# Editing a minibinder against a cyclic nucleotide-binding domain

A methionine sits in the middle of this site, on an oily helical face with charged residues along its edges. The target is a bacterial cyclic nucleotide-binding domain-containing protein, and the binder has 66 residues. Every structure and outcome here comes from computer prediction, and no binding has been measured.

Target sequence: MSTETADDKADEKTYRKALEVLFQTHGRTIQTKQTVFSEGDPGTEIFFIVSGAVSVYLGKGHSKRALWTLWAGEMFGEMALLDQMPRSASIEAALETRLVALDRKTFNQLIGKYPILAQKVIELMGKRMRKMDTQFKLETGYLKDLPQEQTYQPVNPAPKKPGAIR

Starting binder: NKEEEIEEASKLLKKMFKYLDMLMEILENPKKINPKKIEKLLSDFLKLSKKPKKSFGRFFEFFFFV

Modelled complex:
Amino acid sequence: MSTETADDKADEKTYRKALEVLFQTHGRTIQTKQTVFSEGDPGTEIFFIVSGAVSVYLGKGHSKRALWTLWAGEMFGEMALLDQMPRSASIEAALETRLVALDRKTFNQLIGKYPILAQKVIELMGKRMRKMDTQFKLETGYLKDLPQEQTYQPVNPAPKKPGAIR
Amino acid sequence: NKEEEIEEASKLLKKMFKYLDMLMEILENPKKINPKKIEKLLSDFLKLSKKPKKSFGRFFEFFFFV
């Protein structure tokens, strides 16, 4: 299992520096409450949060439900690395937010110079896969002696450490 | 059949973890970083997750590849 090490801290610093550089050429600033994209939109870009925060929503109108907040250093829209996947949620800036927005072609071209971008995407996918594997095993009985007490995995987990805001 | 769908989901998850392991191994060795290989492996990994089976899609809904 990964643990925080000196290499992990250096990777985070490298990542944040890369985002600041890339913001100069691929940056977008989104004002509070402006929509980045809506559920169902064609998904063409992956986004990396340089500063600020975004809220993830499901549903429309009165059924709109906030799921969680993503902070500086996090990313979203990764299905844009495949062809034309409809967005599975809506994203709105929770405060003034600086994003690096990359389409698939640009992301793939940047891997050589900024391999940390691919590393962060893969780390996020790995975390989501491990959560899916755990939930899969829990629901299908693969876990030996299911947890003695009710195990609840909230859809909107507790906020992670705040990233740099502004 | 639910048991068949569970078995297919288990096999797919194992395959996806294998791709992630290969990608992480490459990325942890900067001298072996090959952008075209990473692009291919990442694309193959994401394709595995793109169109899950009906019951398998229920498991993927919690991951929100956004």
């Amino acid at each position: 299992m990964s643990t925080e090490t000196a290499d992990d801290k250096a990777d985070e610093k490298t990542y944040r520096k890369a985002l600041e550089v890339l913001f100069q050429t691929h940056g977008r600033t989104i004002q509070t409450k402006q929509t980045v994209f809506s559920e169902g939109d064609p998904g063409t870009e992956i986004f990396f949060i340089v500063s600020g925060a975004v809220s993830v929503y499901l549903g429309k109108g009165h059924s709109k439900r906030a799921l969680w907040t993503l902070w500086a250093g996090e990313m979203f829209g990764e299905m844009a690395l495949l062809d034309q996947m409809p967005r599975s949620a809506s994203i709105e800036a929770a405060l003034e937010t600086r994003l690096v927005a990359l389409d698939r072609k640009t992301f793939n071209q940047l891997i050589g110079k900024y391999p940390i971008l691919a590393q962060k995407v893969i780390e996020l996918m790995g975390k989501r896969m491990r959560k899916m594997d755990t939930q899969f095993k829990l629901e299908t009985g693969y876990l030996k002696d299911l947890p003695q007490e009710q195990t609840y995995q909230p859809v909107n987990p507790a906020p992670k450490k705040p990233g740099a805001i502004r | 059949n639910k048991e068949e769908e569970i078995e297919e989901a288990s096999k797919l998850l194992k395959k996806m973890f294998k791709y992630l392991d290969m990608l992480m191994e490459i990325l942890e060795n900067p001298k072996k970083i090959n952008p075209k290989k990473i692009e291919k492996l990442l694309s193959d990994f994401l394709k595995l997750s793109k169109k899950p089976k009906k019951s398998f899609g229920r498991f993927f809904e919690f991951f929100f590849f956004v």

That methionine is the target's M129, flanked by I122, M125, M132 and F136. The binder lays two helices against the site, followed by a phenylalanine-rich tail. Each variant is built on the working design, the best so far, and compared with it. Edited residues always belong to the binder.

## M24F and P35V

What happens when M24, against the target's I122, becomes phenylalanine and P35, against I111, becomes valine?

Predicted affinity is higher, and both edits enter the working design. F24 adds a contact with E123, and V35 adds one with N108. Broader coverage may outweigh the backbone hydrogen bonds lost at the binder's V66, though neither edit can be credited alone.

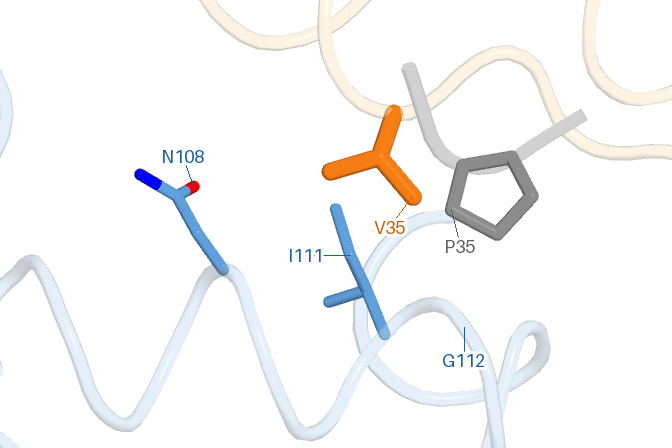
P35V beside the target's N108, I111 and G112, with the old side chain gray, the new one orange and target residues blue. Each close-up shows one of several predicted models, with close polar atoms joined by dashes; the text follows the consensus of the predictions, so the two can differ.

## L46F

In the second helix, L46 nestles among the target's E78, M79, L81, L82 and M125. How does phenylalanine fare there?

It gives lower predicted affinity. F46 keeps only M79 and L82, suggesting that a flat, rigid ring fits this hollow less well than leucine.

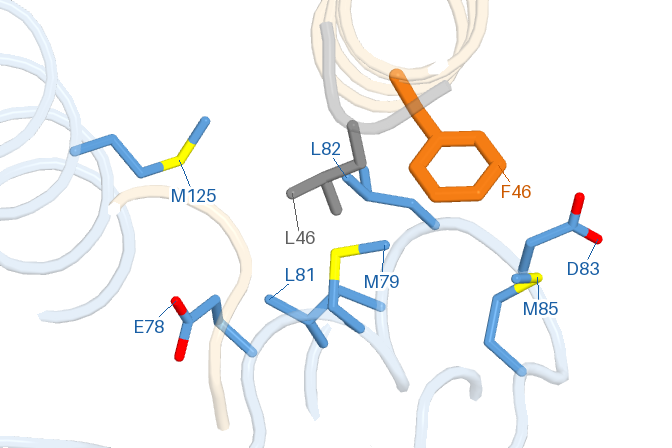
L46F among the target's E78, M79, L81, L82 and M125.

## E61W

The tail's E61 forms a salt bridge with the target's R65. What if it becomes tryptophan?

Predicted affinity is about the same, so E61 stays. W61 finds no lasting partner, while the binder's V66 regains backbone hydrogen bonds to G77 and E78. Either the bridge contributes little or those bonds compensate.

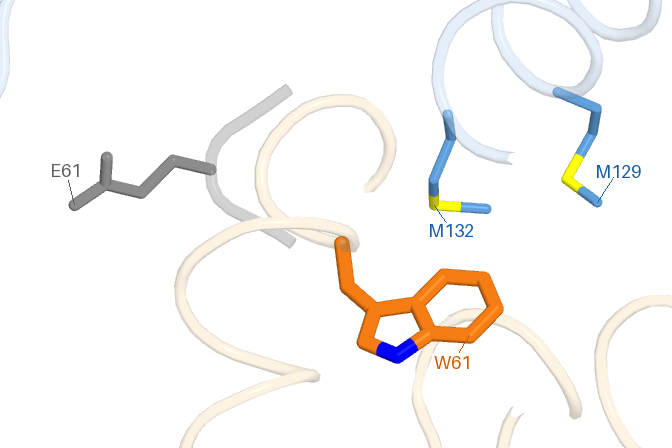
E61W near the target's M129 and M132, with the old binder laid onto the new pose.

## F24I and F64M

F24 lies against the target's I122 and E123, while the tail's F64 only brushes W68, E78, S88 and R128. What do isoleucine at 24 and methionine at 64 do?

They leave predicted affinity essentially unchanged and are not kept. I24 merely grazes I122, while M64 settles against L58 and S88. A loss in one place may offset a gain in the other.

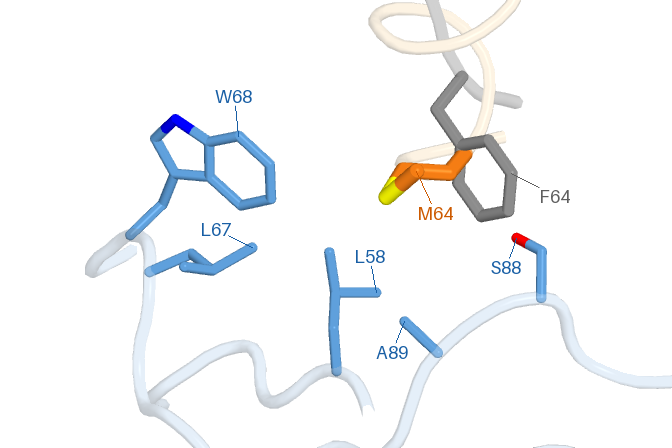
F64M with the target's L58, W68 and S88.

## F17L and F24W

In the first helix, F17 touches the target's M129, R130 and D133, and F24 covers I122 and E123. What follows from leucine at 17 and tryptophan at 24?

Predicted affinity is lower. W24 extends to Q119, but L17 retains only M129, and the binder's L46 loses M125. Leucine may be too short to reach the polar edge, though tryptophan could share the blame.

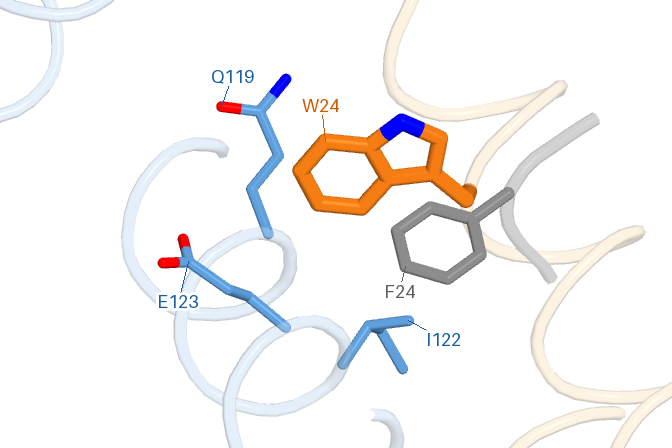
F24W beside the target's Q119, I122 and E123.

## F45K

What does lysine do in place of F45, which rests on the target's M125 and M129 from the second helix?

Predicted affinity is far lower, and no reliable bound arrangement emerges. The likely cause is that a charge replaces a large oily ring between methionines, which cannot make up for the water it would shed.

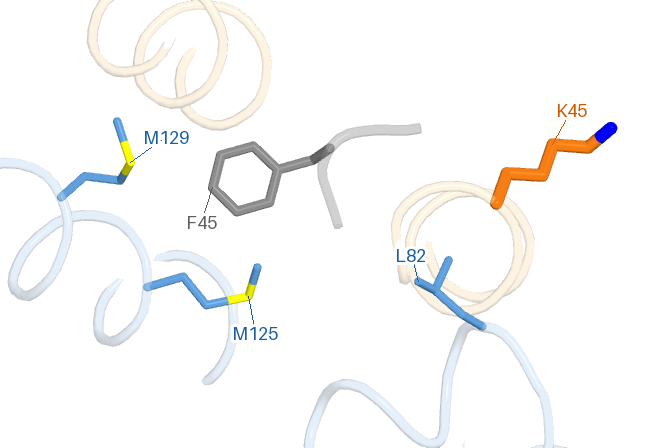
F45K near the target's L82, M125 and M129, with the variant laid onto the earlier design's pose.

## I6L and F45M

I6 meets the target's F136 and T140, and F45 meets M125 and M129. How do leucine at 6 and methionine at 45 compare?

The pair has lower predicted affinity. Both new residues keep the same partners, so the contacts explain little. Flexible methionine may fill the space less firmly than a ring, but its effect is not isolated.

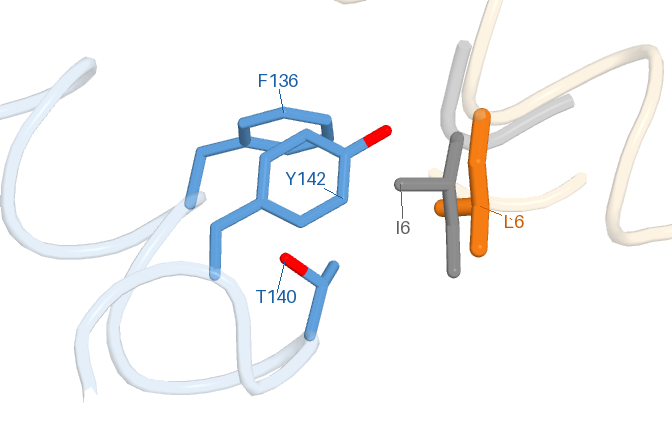
I6L beside the target's F136, T140 and Y142.

## F17L and F24K

What if F17, on the target's M129, R130 and D133, becomes leucine while F24, on I122 and E123, becomes lysine?

Here predicted affinity comes out lower. L17 again holds only M129, and K24 hardly reaches I122 and forms no salt bridge with E123. Both variants carrying F17L lose ground, which casts suspicion on it without proving the case.

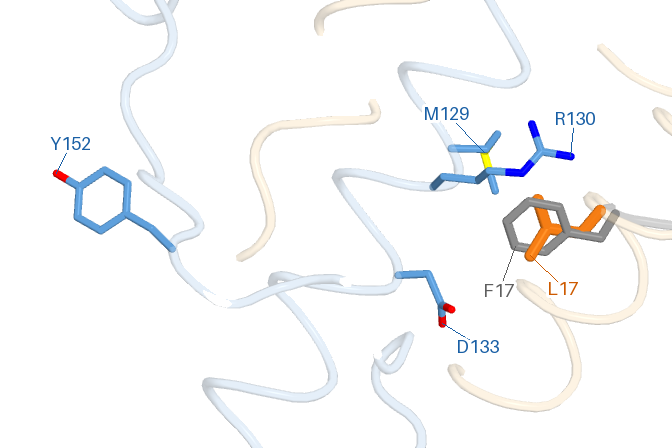
F17L with the target's M129, R130 and D133.

## E7K and L46I

E7 has no consistent target partner, whereas L46 fills the hollow formed by E78, M79, L81, L82 and M125. What comes of lysine at 7 and isoleucine at 46?

The result is lower predicted affinity, with no trustworthy placement of the binder. Isoleucine branches nearer the backbone and may fit poorly. That would agree with L46F in suggesting that shape matters here, although the charge reversal at 7 could contribute.

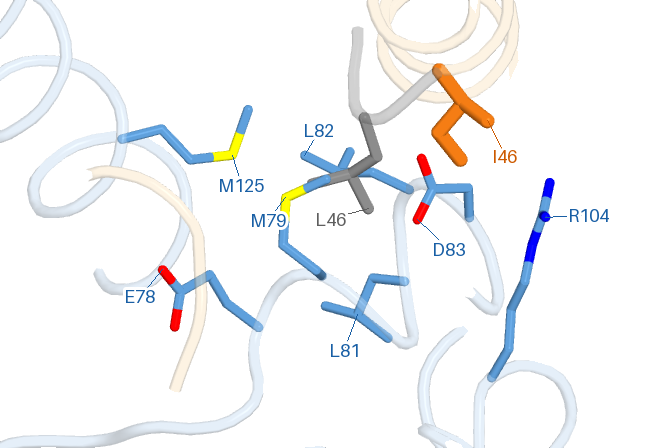
L46I among the target's E78, M79, L81, L82 and M125.

## L23F and F64I

L23 leans on the target's I122, and F64 skims W68, E78, S88 and R128. What is the effect of phenylalanine at 23 and isoleucine at 64?

Predicted affinity ends up lower. F23 still meets I122 and I64 finds M132, but the binder's L27 loses I122. The larger ring may crowd its neighbor, though the two edits cannot be separated.

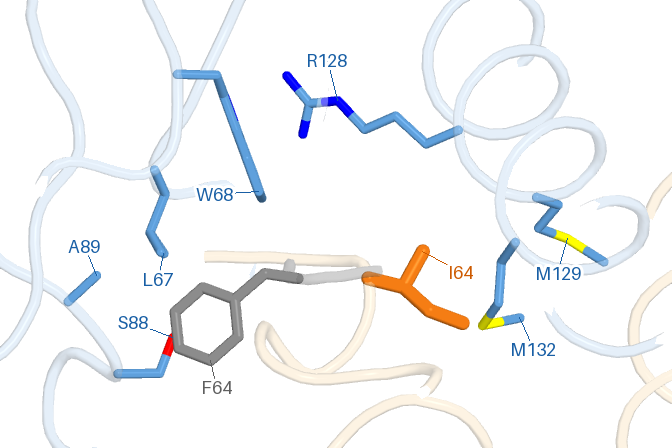
F64I near the target's W68, R128 and M132.

## I6V and F64T

What happens with smaller side chains, valine for I6 on the target's F136 and T140, and threonine for F64 with its loose hold around R128?

Predicted affinity holds about level, and neither edit is adopted. V6 keeps both partners and adds Y142, while T64 touches R128 and makes a backbone hydrogen bond to it. Position 64 appears not to need a ring.

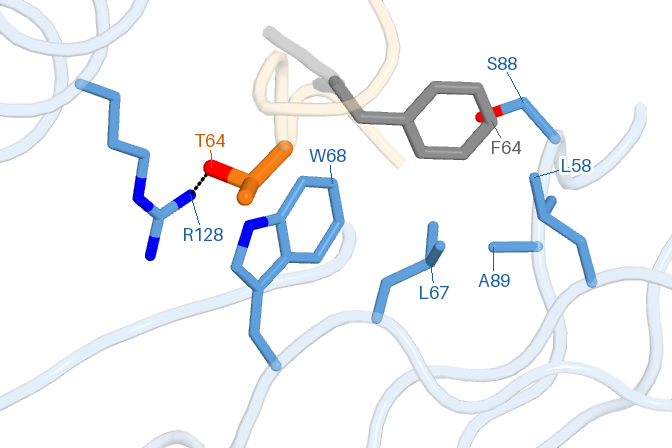
F64T with the target's L58, W68, S88 and R128.

## L42F

In the second helix, L42 contacts the target's M125. What does phenylalanine change?

It makes predicted affinity lower, even though F42 reaches F107, A118, V121 and I122. It gives up M125, and its bulk may strain the fit between helices. More contacts do not guarantee a better design.

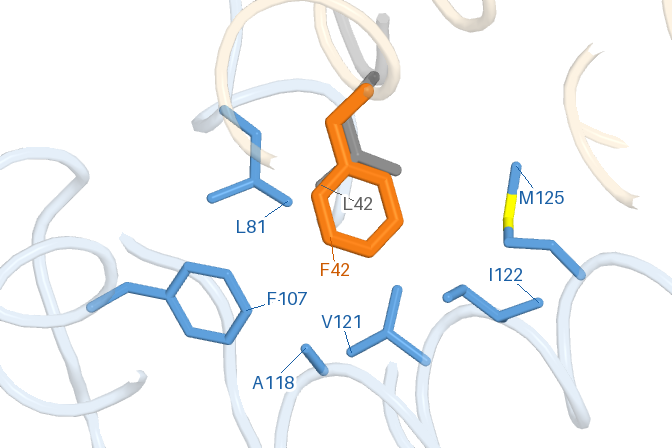
L42F among the target's F107, A118, V121, I122 and M125.

## E39D

E39 makes a salt bridge with the target's R104, and both touches and hydrogen bonds to N108. What if it is shortened to aspartate?

Predicted affinity is higher, and D39 joins the working design. The partners are identical, so they do not explain the gain. A shorter side chain may give up less freedom in making the same bonds.

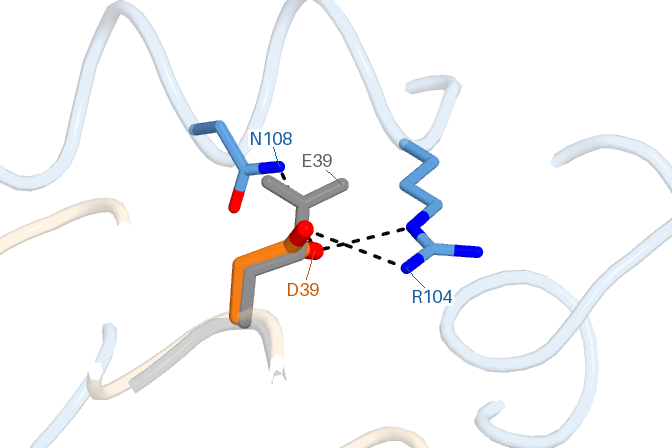
E39D beside the target's R104 and N108.

## L20A and L27N

L20 touches the target's M129, and L27 touches A118, Q119 and I122. How does the binder fare with alanine at 20 and asparagine at 27?

This variant has far lower predicted affinity and no dependable bound structure. Shrinking one leucine and making the other polar probably strips the first helix of much of its oily face. Each edit's share is unknown.

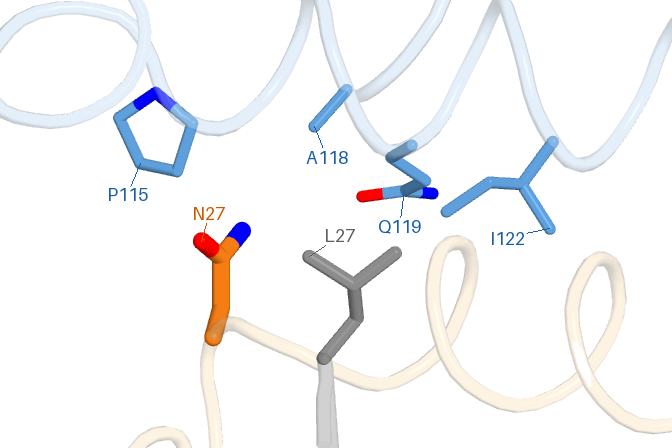
L27N near the target's A118, Q119 and I122, with the variant laid onto the earlier design's pose.

## L23Y and F63Y

What if tyrosine replaces both L23, on the target's I122, and the tail's F63, on M132?

Predicted affinity is far lower, and the binder's position becomes uncertain. Together with L23F, this hints that rings suit position 23 poorly, particularly one bringing a hydroxyl into oily surroundings. F63Y may also play a part.

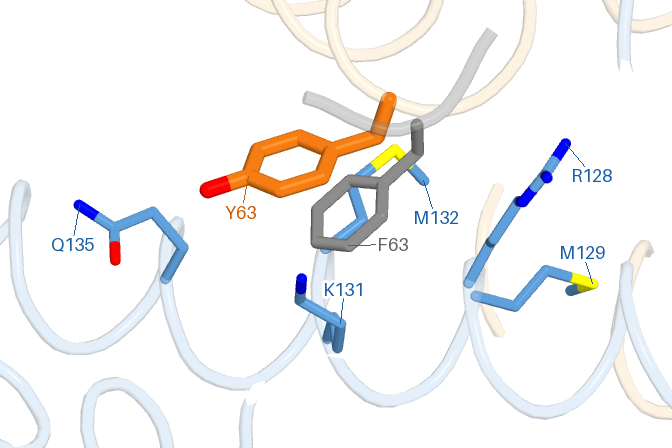
F63Y near the target's R128, K131 and M132.

## L13M and F59Y

L13 contacts the target's F136, and the tail's F59 contacts M132, F136 and E139. What do methionine at 13 and tyrosine at 59 bring?

There is little change in predicted affinity, so the working design stands. M13 shifts to M129, M132 and D133. Y59 hydrogen bonds to E139, but both edited positions lose F136 and the binder's R58 loses its salt bridge to E139. The exchanges seem to balance.

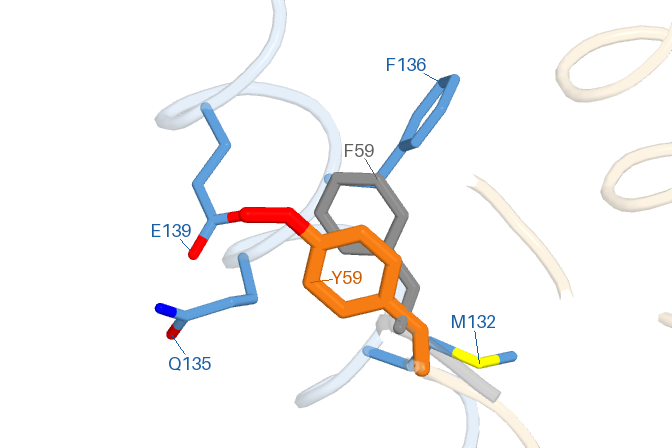
F59Y with the target's M132, F136 and E139.

## F17R and F63K

F17 lies against the target's M129, R130 and D133, and F63 against M132. What happens with arginine at 17 and lysine at 63?

The pair gives higher predicted affinity and is kept. R17 forms a salt bridge with D133, K63 moves against W68, and the binder's M16 picks up M132. Arginine can pair with an acid where leucine cannot, a plausible reason for the gain, though F63K may contribute.

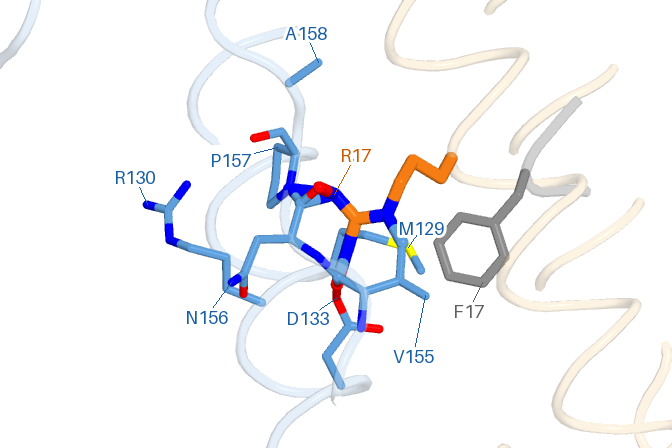
F17R beside the target's M129, R130 and D133.

## What does this target want from a binder?

The best design carries F17R, M24F, P35V, E39D and F63K. Its predicted affinity is far higher than that of the start, and its interface is modelled with confidence.

Final binder: NKEEEIEEASKLLKKMRKYLDMLFEILENPKKINVKKIDKLLSDFLKLSKKPKKSFGRFFEFKFFV

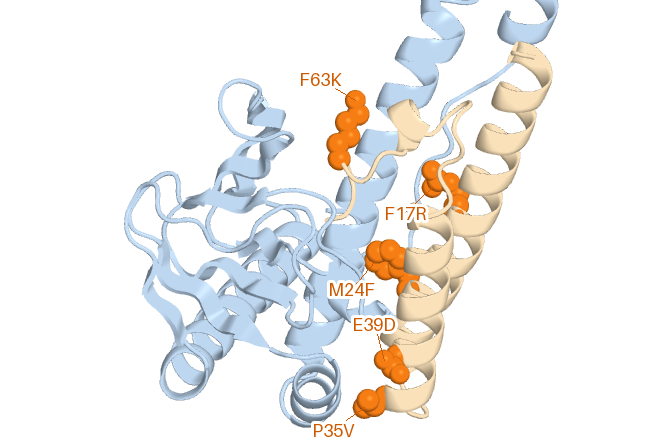
The whole final complex, with the target pale blue, the binder pale orange and side chains that differ from the start as orange spheres.

The predictions favor an oily core over the target's I122, M125 and M129, supplied by leucines at binder positions 20, 23, 27 and 42 and phenylalanine at 45. Leucine also suits the hollow by L81 and L82 at position 46. F24 and V35, favored as a pair, extend this surface, while I6, L13 and F59 cover the target's F136.

At the edges, the predictions favor matching charges: aspartate at 39 for the target's R104 and N108, and arginine at 17 for D133, the latter tested only alongside lysine at 63. Tail positions 61 and 64 look more forgiving.

They argue against a charge at 45 and rings at 42 or 46. On the weaker evidence of paired edits, they also disfavor rings at 23, leucine at 17, isoleucine at 46, and small or polar replacements at 20 and 27.